# Minibinder mutations against single-stranded DNA-binding protein

The target was single-stranded DNA-binding protein.

Target sequence: MNTACLIGLVACLPRPVGADGEVGLLLITQRDPAGDRIDRHRVILSPRHTPDLAEFSPGATVYVEGHLARHGERRRVSVIAHRAWSIAPAPPAPEETPATGTHASPREHRRAGHARRVAIGTARERLIWVRPTTVRPGSAAAATPSPKRPGWRPPSPSQ

Starting binder sequence: QHFEEIFAKLLKEARANGFTEEEMKEFERAFIRFFERLKENGDSPEENIKRMIRVLRIFYDIFLLRRRRRRLRRQ

Predicted starting complex, target first:
Amino acid sequence: MNTACLIGLVACLPRPVGADGEVGLLLITQRDPAGDRIDRHRVILSPRHTPDLAEFSPGATVYVEGHLARHGERRRVSVIAHRAWSIAPAPPAPEETPATGTHASPREHRRAGHARRVAIGTARERLIWVRPTTVRPGSAAAATPSPKRPGWRPPSPSQ
Amino acid sequence: QHFEEIFAKLLKEARANGFTEEEMKEFERAFIRFFERLKENGDSPEENIKRMIRVLRIFYDIFLLRRRRRRLRRQ
């Protein structure tokens, strides 16, 4: 089995490599969140897997699945992508306006978004995404018992 | 392993590391986008939940790197 899976940041503009419309992508990953150590990985994208290269601009967060192989005349070890998705765009130009900061009092608390299985044990069993909800201490809006929740699971304790 | 517990724990860790509300939204949007792509791949919900759990820590670590590189560019 020869499988590689990467999540990383695009380091520079993707550029044409080889023939047949292949594109080279350089990903930065962090090996150690406490340290300064980064790794750089070469990824080869084909037009079949990357119809929109604009999503792979520097600073974007991307997910890649593929396999390891030597590529090009220099036979550099690269990830040959079978799937590549941009999952977050490059951050906007640096702006100092997260001034909406954490000034809220009382301490507002976001109930985390989560995946939930529904219709468990049936042919319609599937995942849905439950969007985040902002909850403040003492809010009575969520205290009313809410009926009619098929496949209801106990809520996360993280009110 | 319940995915919801793991995700909630990571969101608490992100707050403790000083993520702003906007950074929290970016992290959640990225993970939702990944989840939507997984639904298109034809694997079972169980396999997709396992994949989400496996990569969740890596997503978080990349978002820490993203914040660090943003700060360094301003300095």

All structures and binding effects described here were predicted computationally, and none was measured.

Round 1. R69L was predicted to improve binding over the starting design. In the loop after the binder's third helix, arginine had only grazed target L9 and I28, whereas leucine packed against target P91, A115 and L127, a nonpolar patch that probably suited it better. The pose shifted: binder L65 gained target I28, T29 and W129, while binder R33 lost its salt bridge to target E55. This design became the current lead.

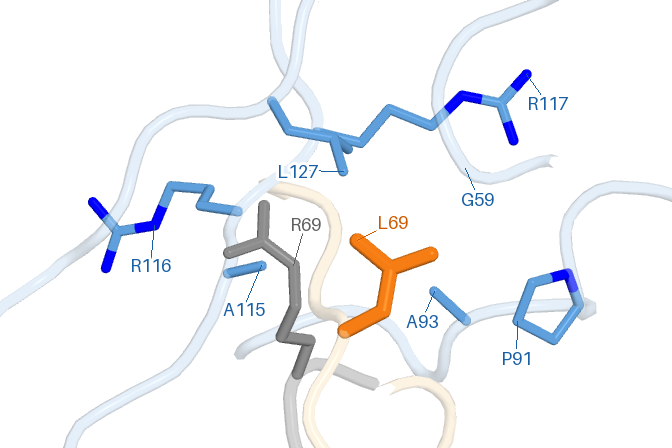
R69L near target P91, A115 and L127, with the old binder overlaid on the new pose, the old side chain gray, the new one orange and target residues blue. Dashes in these pictures mark polar contacts in a single prediction; the discussion ignores those that don't recur across predictions.

Round 2. Modelling F59L with Q75E suggested essentially unchanged binding. In helix 3, phenylalanine had packed against target I7 and I87, while the smaller leucine only brushed target I7 and T61. The binder's last residue made no steady contact in either form. The reduced packing carried no evident cost, and the current lead was retained.

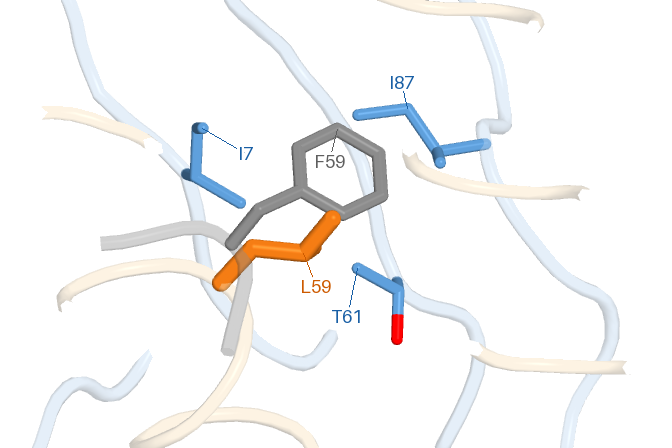
F59L beside target I7, T61 and I87.

Round 3. R37K with R51H gave a probably better binder in the predictions. Lysine in helix 2 lay against target W85, as arginine had. In helix 3, histidine turned a marginal contact with target Y63 into a hydrogen bond. That bond was a plausible source of the gain, although neither mutation was tested alone. Both entered the current lead.

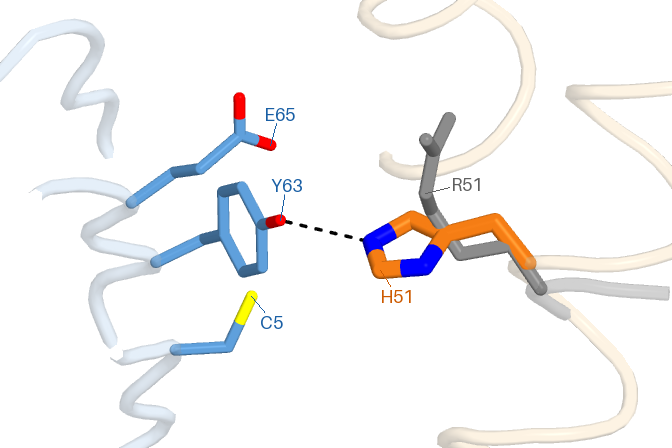
R51H beside target C5, Y63 and E65.

Round 4. L65G was predicted to hurt binding severely. This helix 3 leucine had packed against target L9, T29, Q30 and W129, and with glycine the binder could not be placed with confidence. Glycine removes the side chain and tends to destabilize helices, and either effect could have contributed. The mutation was discarded.

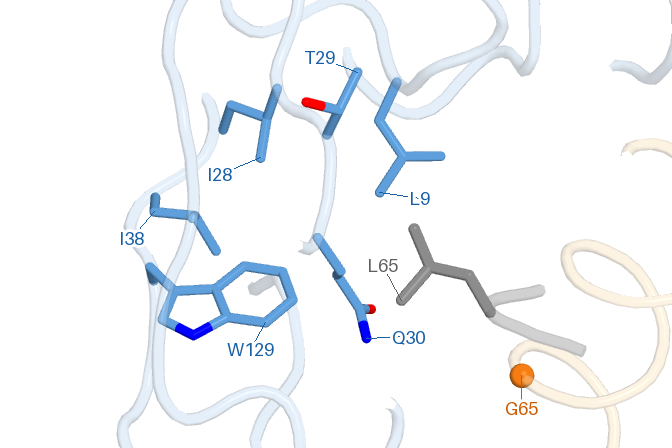
L65G with target L9, I28, T29, Q30 and W129.

Round 5. Computation suggested poorer binding for V55G with L72S. Valine in helix 3 had rested on target I7, which glycine hardly reached. In the binder's tail, serine made a backbone hydrogen bond to target R117 where leucine had no steady contact, and binder R73 gained a salt bridge to target E95. These additions apparently failed to offset the lost packing or helix stability, and the current lead stood.

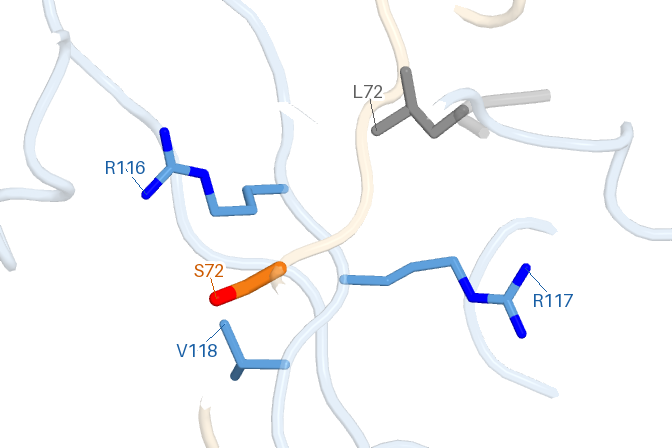
L72S near target R116, R117 and V118, with the old binder overlaid on the new pose.

Round 6. L38V with F63S yielded what was predicted to be a much worse binder. Valine in helix 2 still packed on target W85, and serine in helix 3 gave up only a faint contact with target A88. Elsewhere, binder L65 lost target T29 and binder L69 lost target L127, while two binder arginines gained hydrogen bonds to the target backbone. The direct contacts explained little, and disturbed packing within the binder was one possibility. Neither mutation was kept.

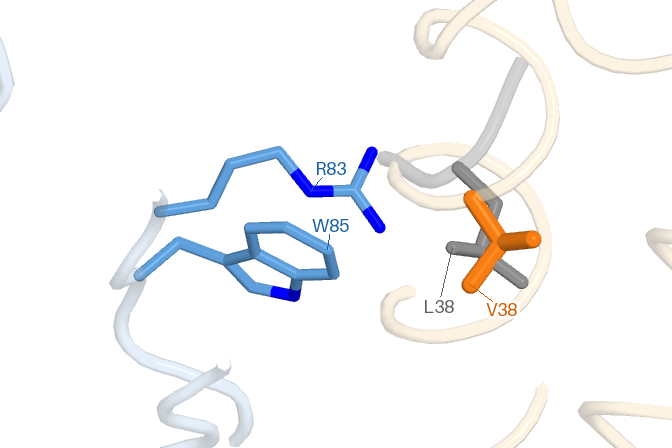
L38V beside target R83 and W85.

Round 7. R33M was expected to leave binding about the same. Arginine in helix 2 had packed on target I87, whereas methionine found no steady partner. Binder L38 also lost target W85, and binder R70 gained target P94. The arginine's packing thus seemed dispensable in this background, but the current lead was not replaced.

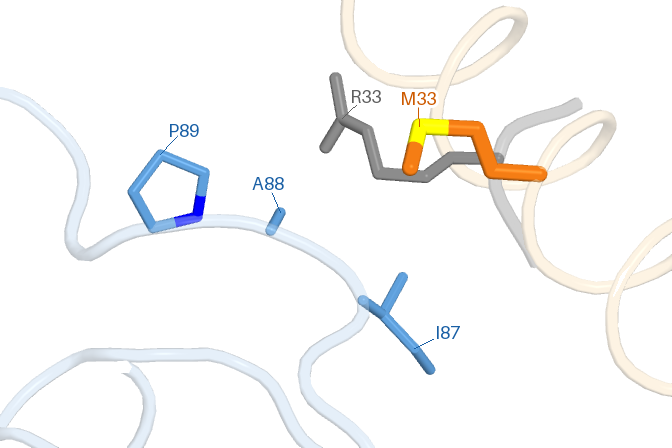
R33M near target I87, A88 and P89.

Round 8. Modelling A30M with I62W suggested far poorer binding. Position 30, in helix 2, remained at the margin of target I87. In helix 3, isoleucine had fitted against target I7, G8 and T29, while tryptophan lay on target I7, T61 and I87 in a different pose. The large ring may have been too bulky for the original site, though its effect was not isolated. The pair was dropped.

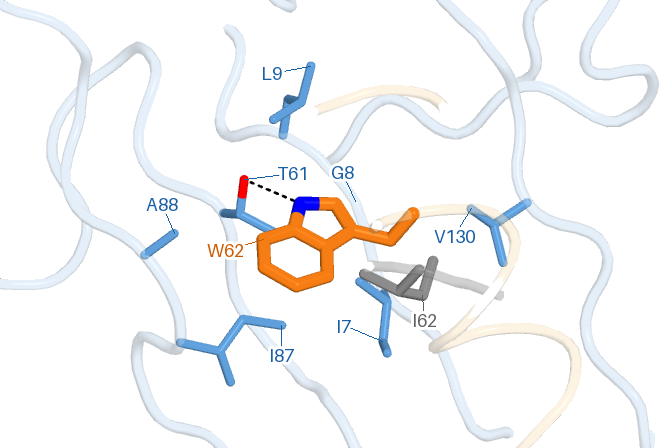
I62W among target I7, G8, L9, T61 and I87.

Round 9. F31W with N41Q produced a probably better binder, according to the model. Both lay in helix 2. Neither aromatic residue at position 31 contacted the target steadily, and glutamine kept asparagine's contact with target R83 but not with W85. Binder R70 gained packing on target P94. These changes did not clearly explain the improvement. The design became the current lead.

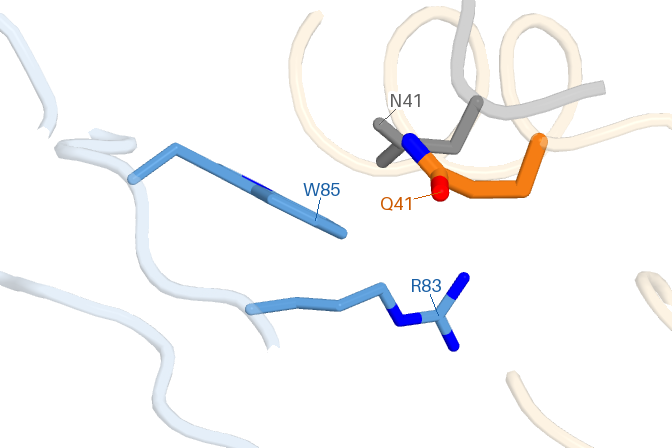
N41Q beside target R83 and W85.

Round 10. I62F with R70K was predicted to weaken binding greatly. Phenylalanine kept target I7, G8 and L9 but exchanged T29 for T61. In the tail, arginine had packed on target P94 and H114 and made backbone hydrogen bonds with target A115 and R117; lysine held none of these. The pose shifted, drawing helix 2 onto target I128 and W129 but separating binder F34 from target I87 and binder V55 from target I7. Crowding at position 62, the detached tail or both could have been responsible. The current lead was retained.

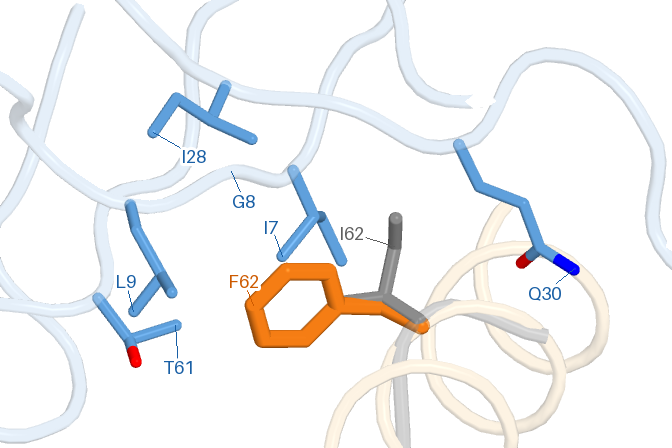
I62F near target I7, G8, L9 and T61, with the old binder overlaid on the new pose.

Round 11. Computation suggested better binding for I62N with L64Q, both in helix 3. Asparagine kept isoleucine's packing on target I7 and G8, gave up L9 and T29, and hydrogen-bonded to target T61. Glutamine only skimmed target P33, on which leucine had packed. Binder I58 gained target L6, while binder L65 lost target W129. A compact polar residue probably suited the neighboring threonine hydroxyl, although the two mutations were not separated. Both were carried into the current lead.

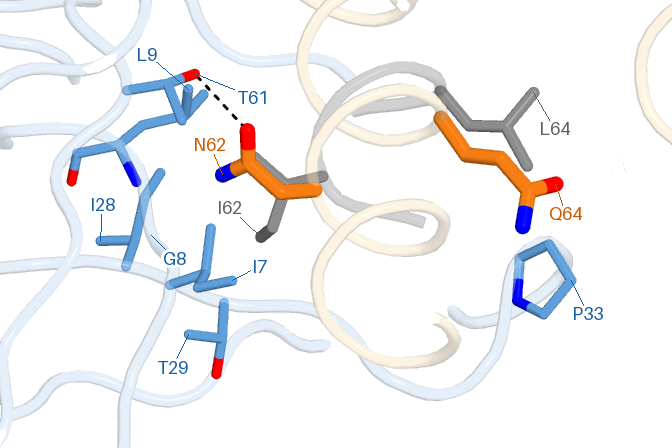
I62N and L64Q with target I7, G8, P33 and T61.

Round 12. R54M with R70E gave a design expected to be a much worse binder. Position 54, in helix 3, had no steady target contact before or after. Glutamate at position 70 packed on target P91, abandoning arginine's contact with target H114 and its backbone hydrogen bond to target A115. The pose shifted, and binder L69 lost target P91 and A115. As with lysine in round 10, replacing this arginine coincided with loss of its tail contacts, suggesting that positive charge alone was not enough there. The pair was discarded.

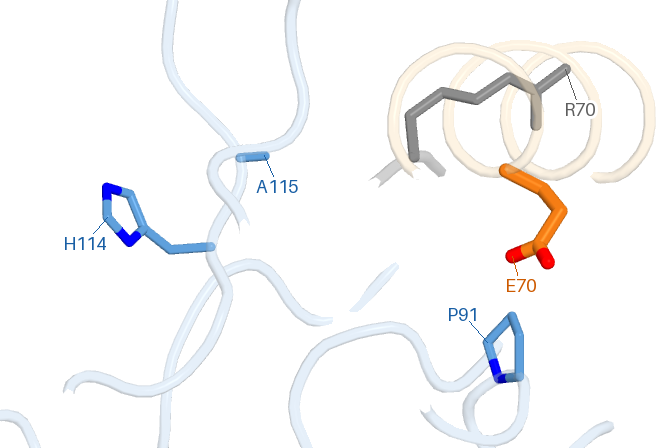
R70E near target P91, H114 and A115.

Round 13. N62V with R68Y was predicted to hurt binding. Valine packed on target I7, G8 and L9 but could not reproduce asparagine's hydrogen bond to target T61. At the end of helix 3, arginine had hydrogen-bonded to target Q30 and the backbone of target P33, G35, G113 and A115, whereas tyrosine simply lay against target H114. Binder I58 also lost target L6 and I7. The missing hydrogen bonds probably outweighed the new packing, and the current lead stood.

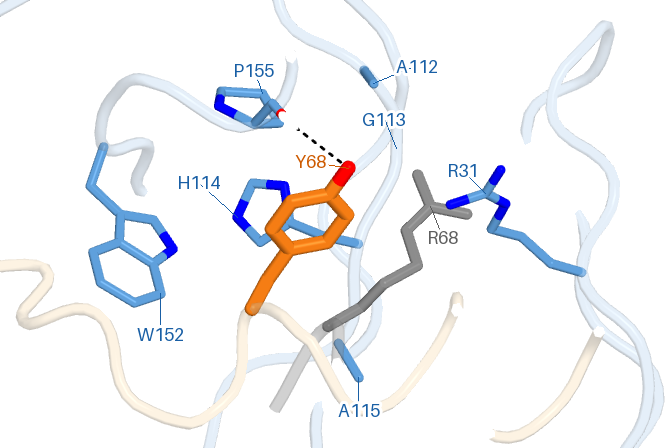
R68Y near target R31, G113, H114 and A115.

Round 14. Modelling F34M with L65A suggested far poorer binding. Methionine in helix 2 retained all of phenylalanine's partners, target Y63, W85 and I87. Alanine kept target Q30 but lost leucine's packing on target L9, I28 and T29. Because alanine favors helices, this result and round 4 together pointed to a need for the leucine's nonpolar bulk, though F34M may also have contributed. Neither mutation was kept.

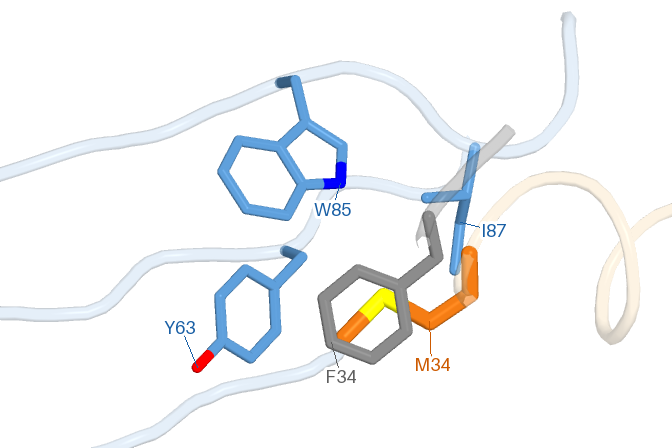
F34M against target Y63, W85 and I87.

Round 15. L38M was probably a neutral change for predicted binding. Methionine packed on target W85 just as leucine had, consistent with their similar size and nonpolar character. Binder R68 gained target H114, and binder I58 lost target L6. The current lead was unchanged.

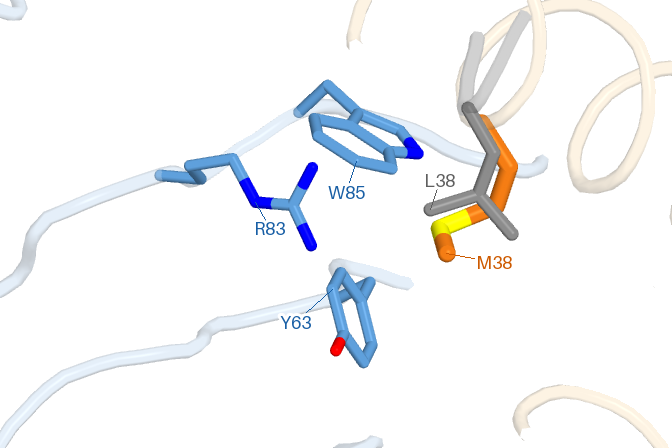
L38M near target Y63, R83 and W85.

Round 16. E26W with R71L was predicted to reduce binding sharply. Position 26, in helix 2, only grazed target P89 in either form. In the tail, arginine had loosely approached target P94, E95 and E96, while leucine had no steady contact. Binder R68 lost its hydrogen bonds to target Q30 and P33 and gained one to the backbone of target A34. Lost attraction to the glutamates may have unsettled the tail, but such weak contacts did not readily explain so large an effect. The pair was dropped.

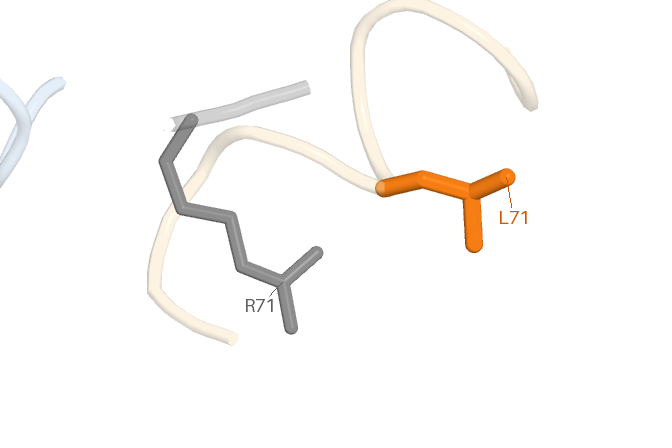
R71L, with the old binder overlaid on the new pose and no target residue close enough to be drawn.

The best design came from round 11 and carried F31W, R37K, N41Q, R51H, I62N, L64Q and R69L. It was predicted to bind far better than the starting design, and its interface was modelled with confidence.

Final binder sequence: QHFEEIFAKLLKEARANGFTEEEMKEFERAWIRFFEKLKEQGDSPEENIKHMIRVLRIFYDNFQLRRRLRRLRRQ

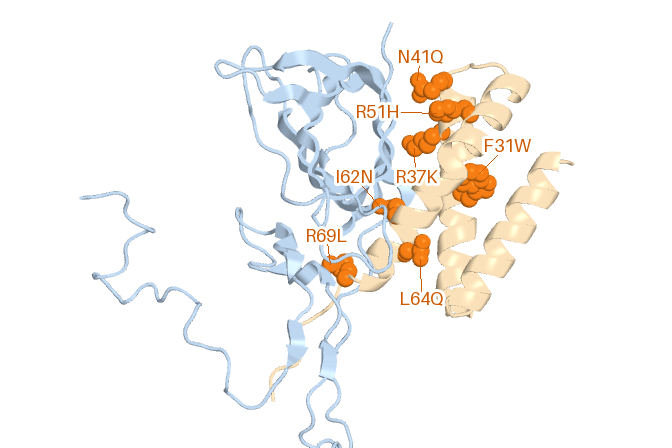
The final complex, with the target pale blue, the binder pale orange and side chains that differ from the start as orange spheres.

The predictions favored nonpolar packing along the target's strands, supported by well-placed hydrogen bonds. The clearest evidence, from single mutations, was for binder L65 against target L9 and I28 to Q30, and binder L69 against target P91, A115 and L127. Binder V55, I58 and F59 covered target I7, binder F34 covered target Y63, W85 and I87, and either leucine or methionine at position 38 suited target W85.

Evidence from paired mutations favored polar partners for two target hydroxyls: binder H51 for target Y63, and a compact binder N62 for target T61. It also supported keeping binder R68 and R70, which held the end of helix 3 and the tail against target residues around G113 to A115, and more tentatively binder R71. The predictions disfavored glycine or alanine at position 65 and, with less certainty about the cause, aromatic bulk at position 62, glycine at position 55 and the combination of L38V with F63S.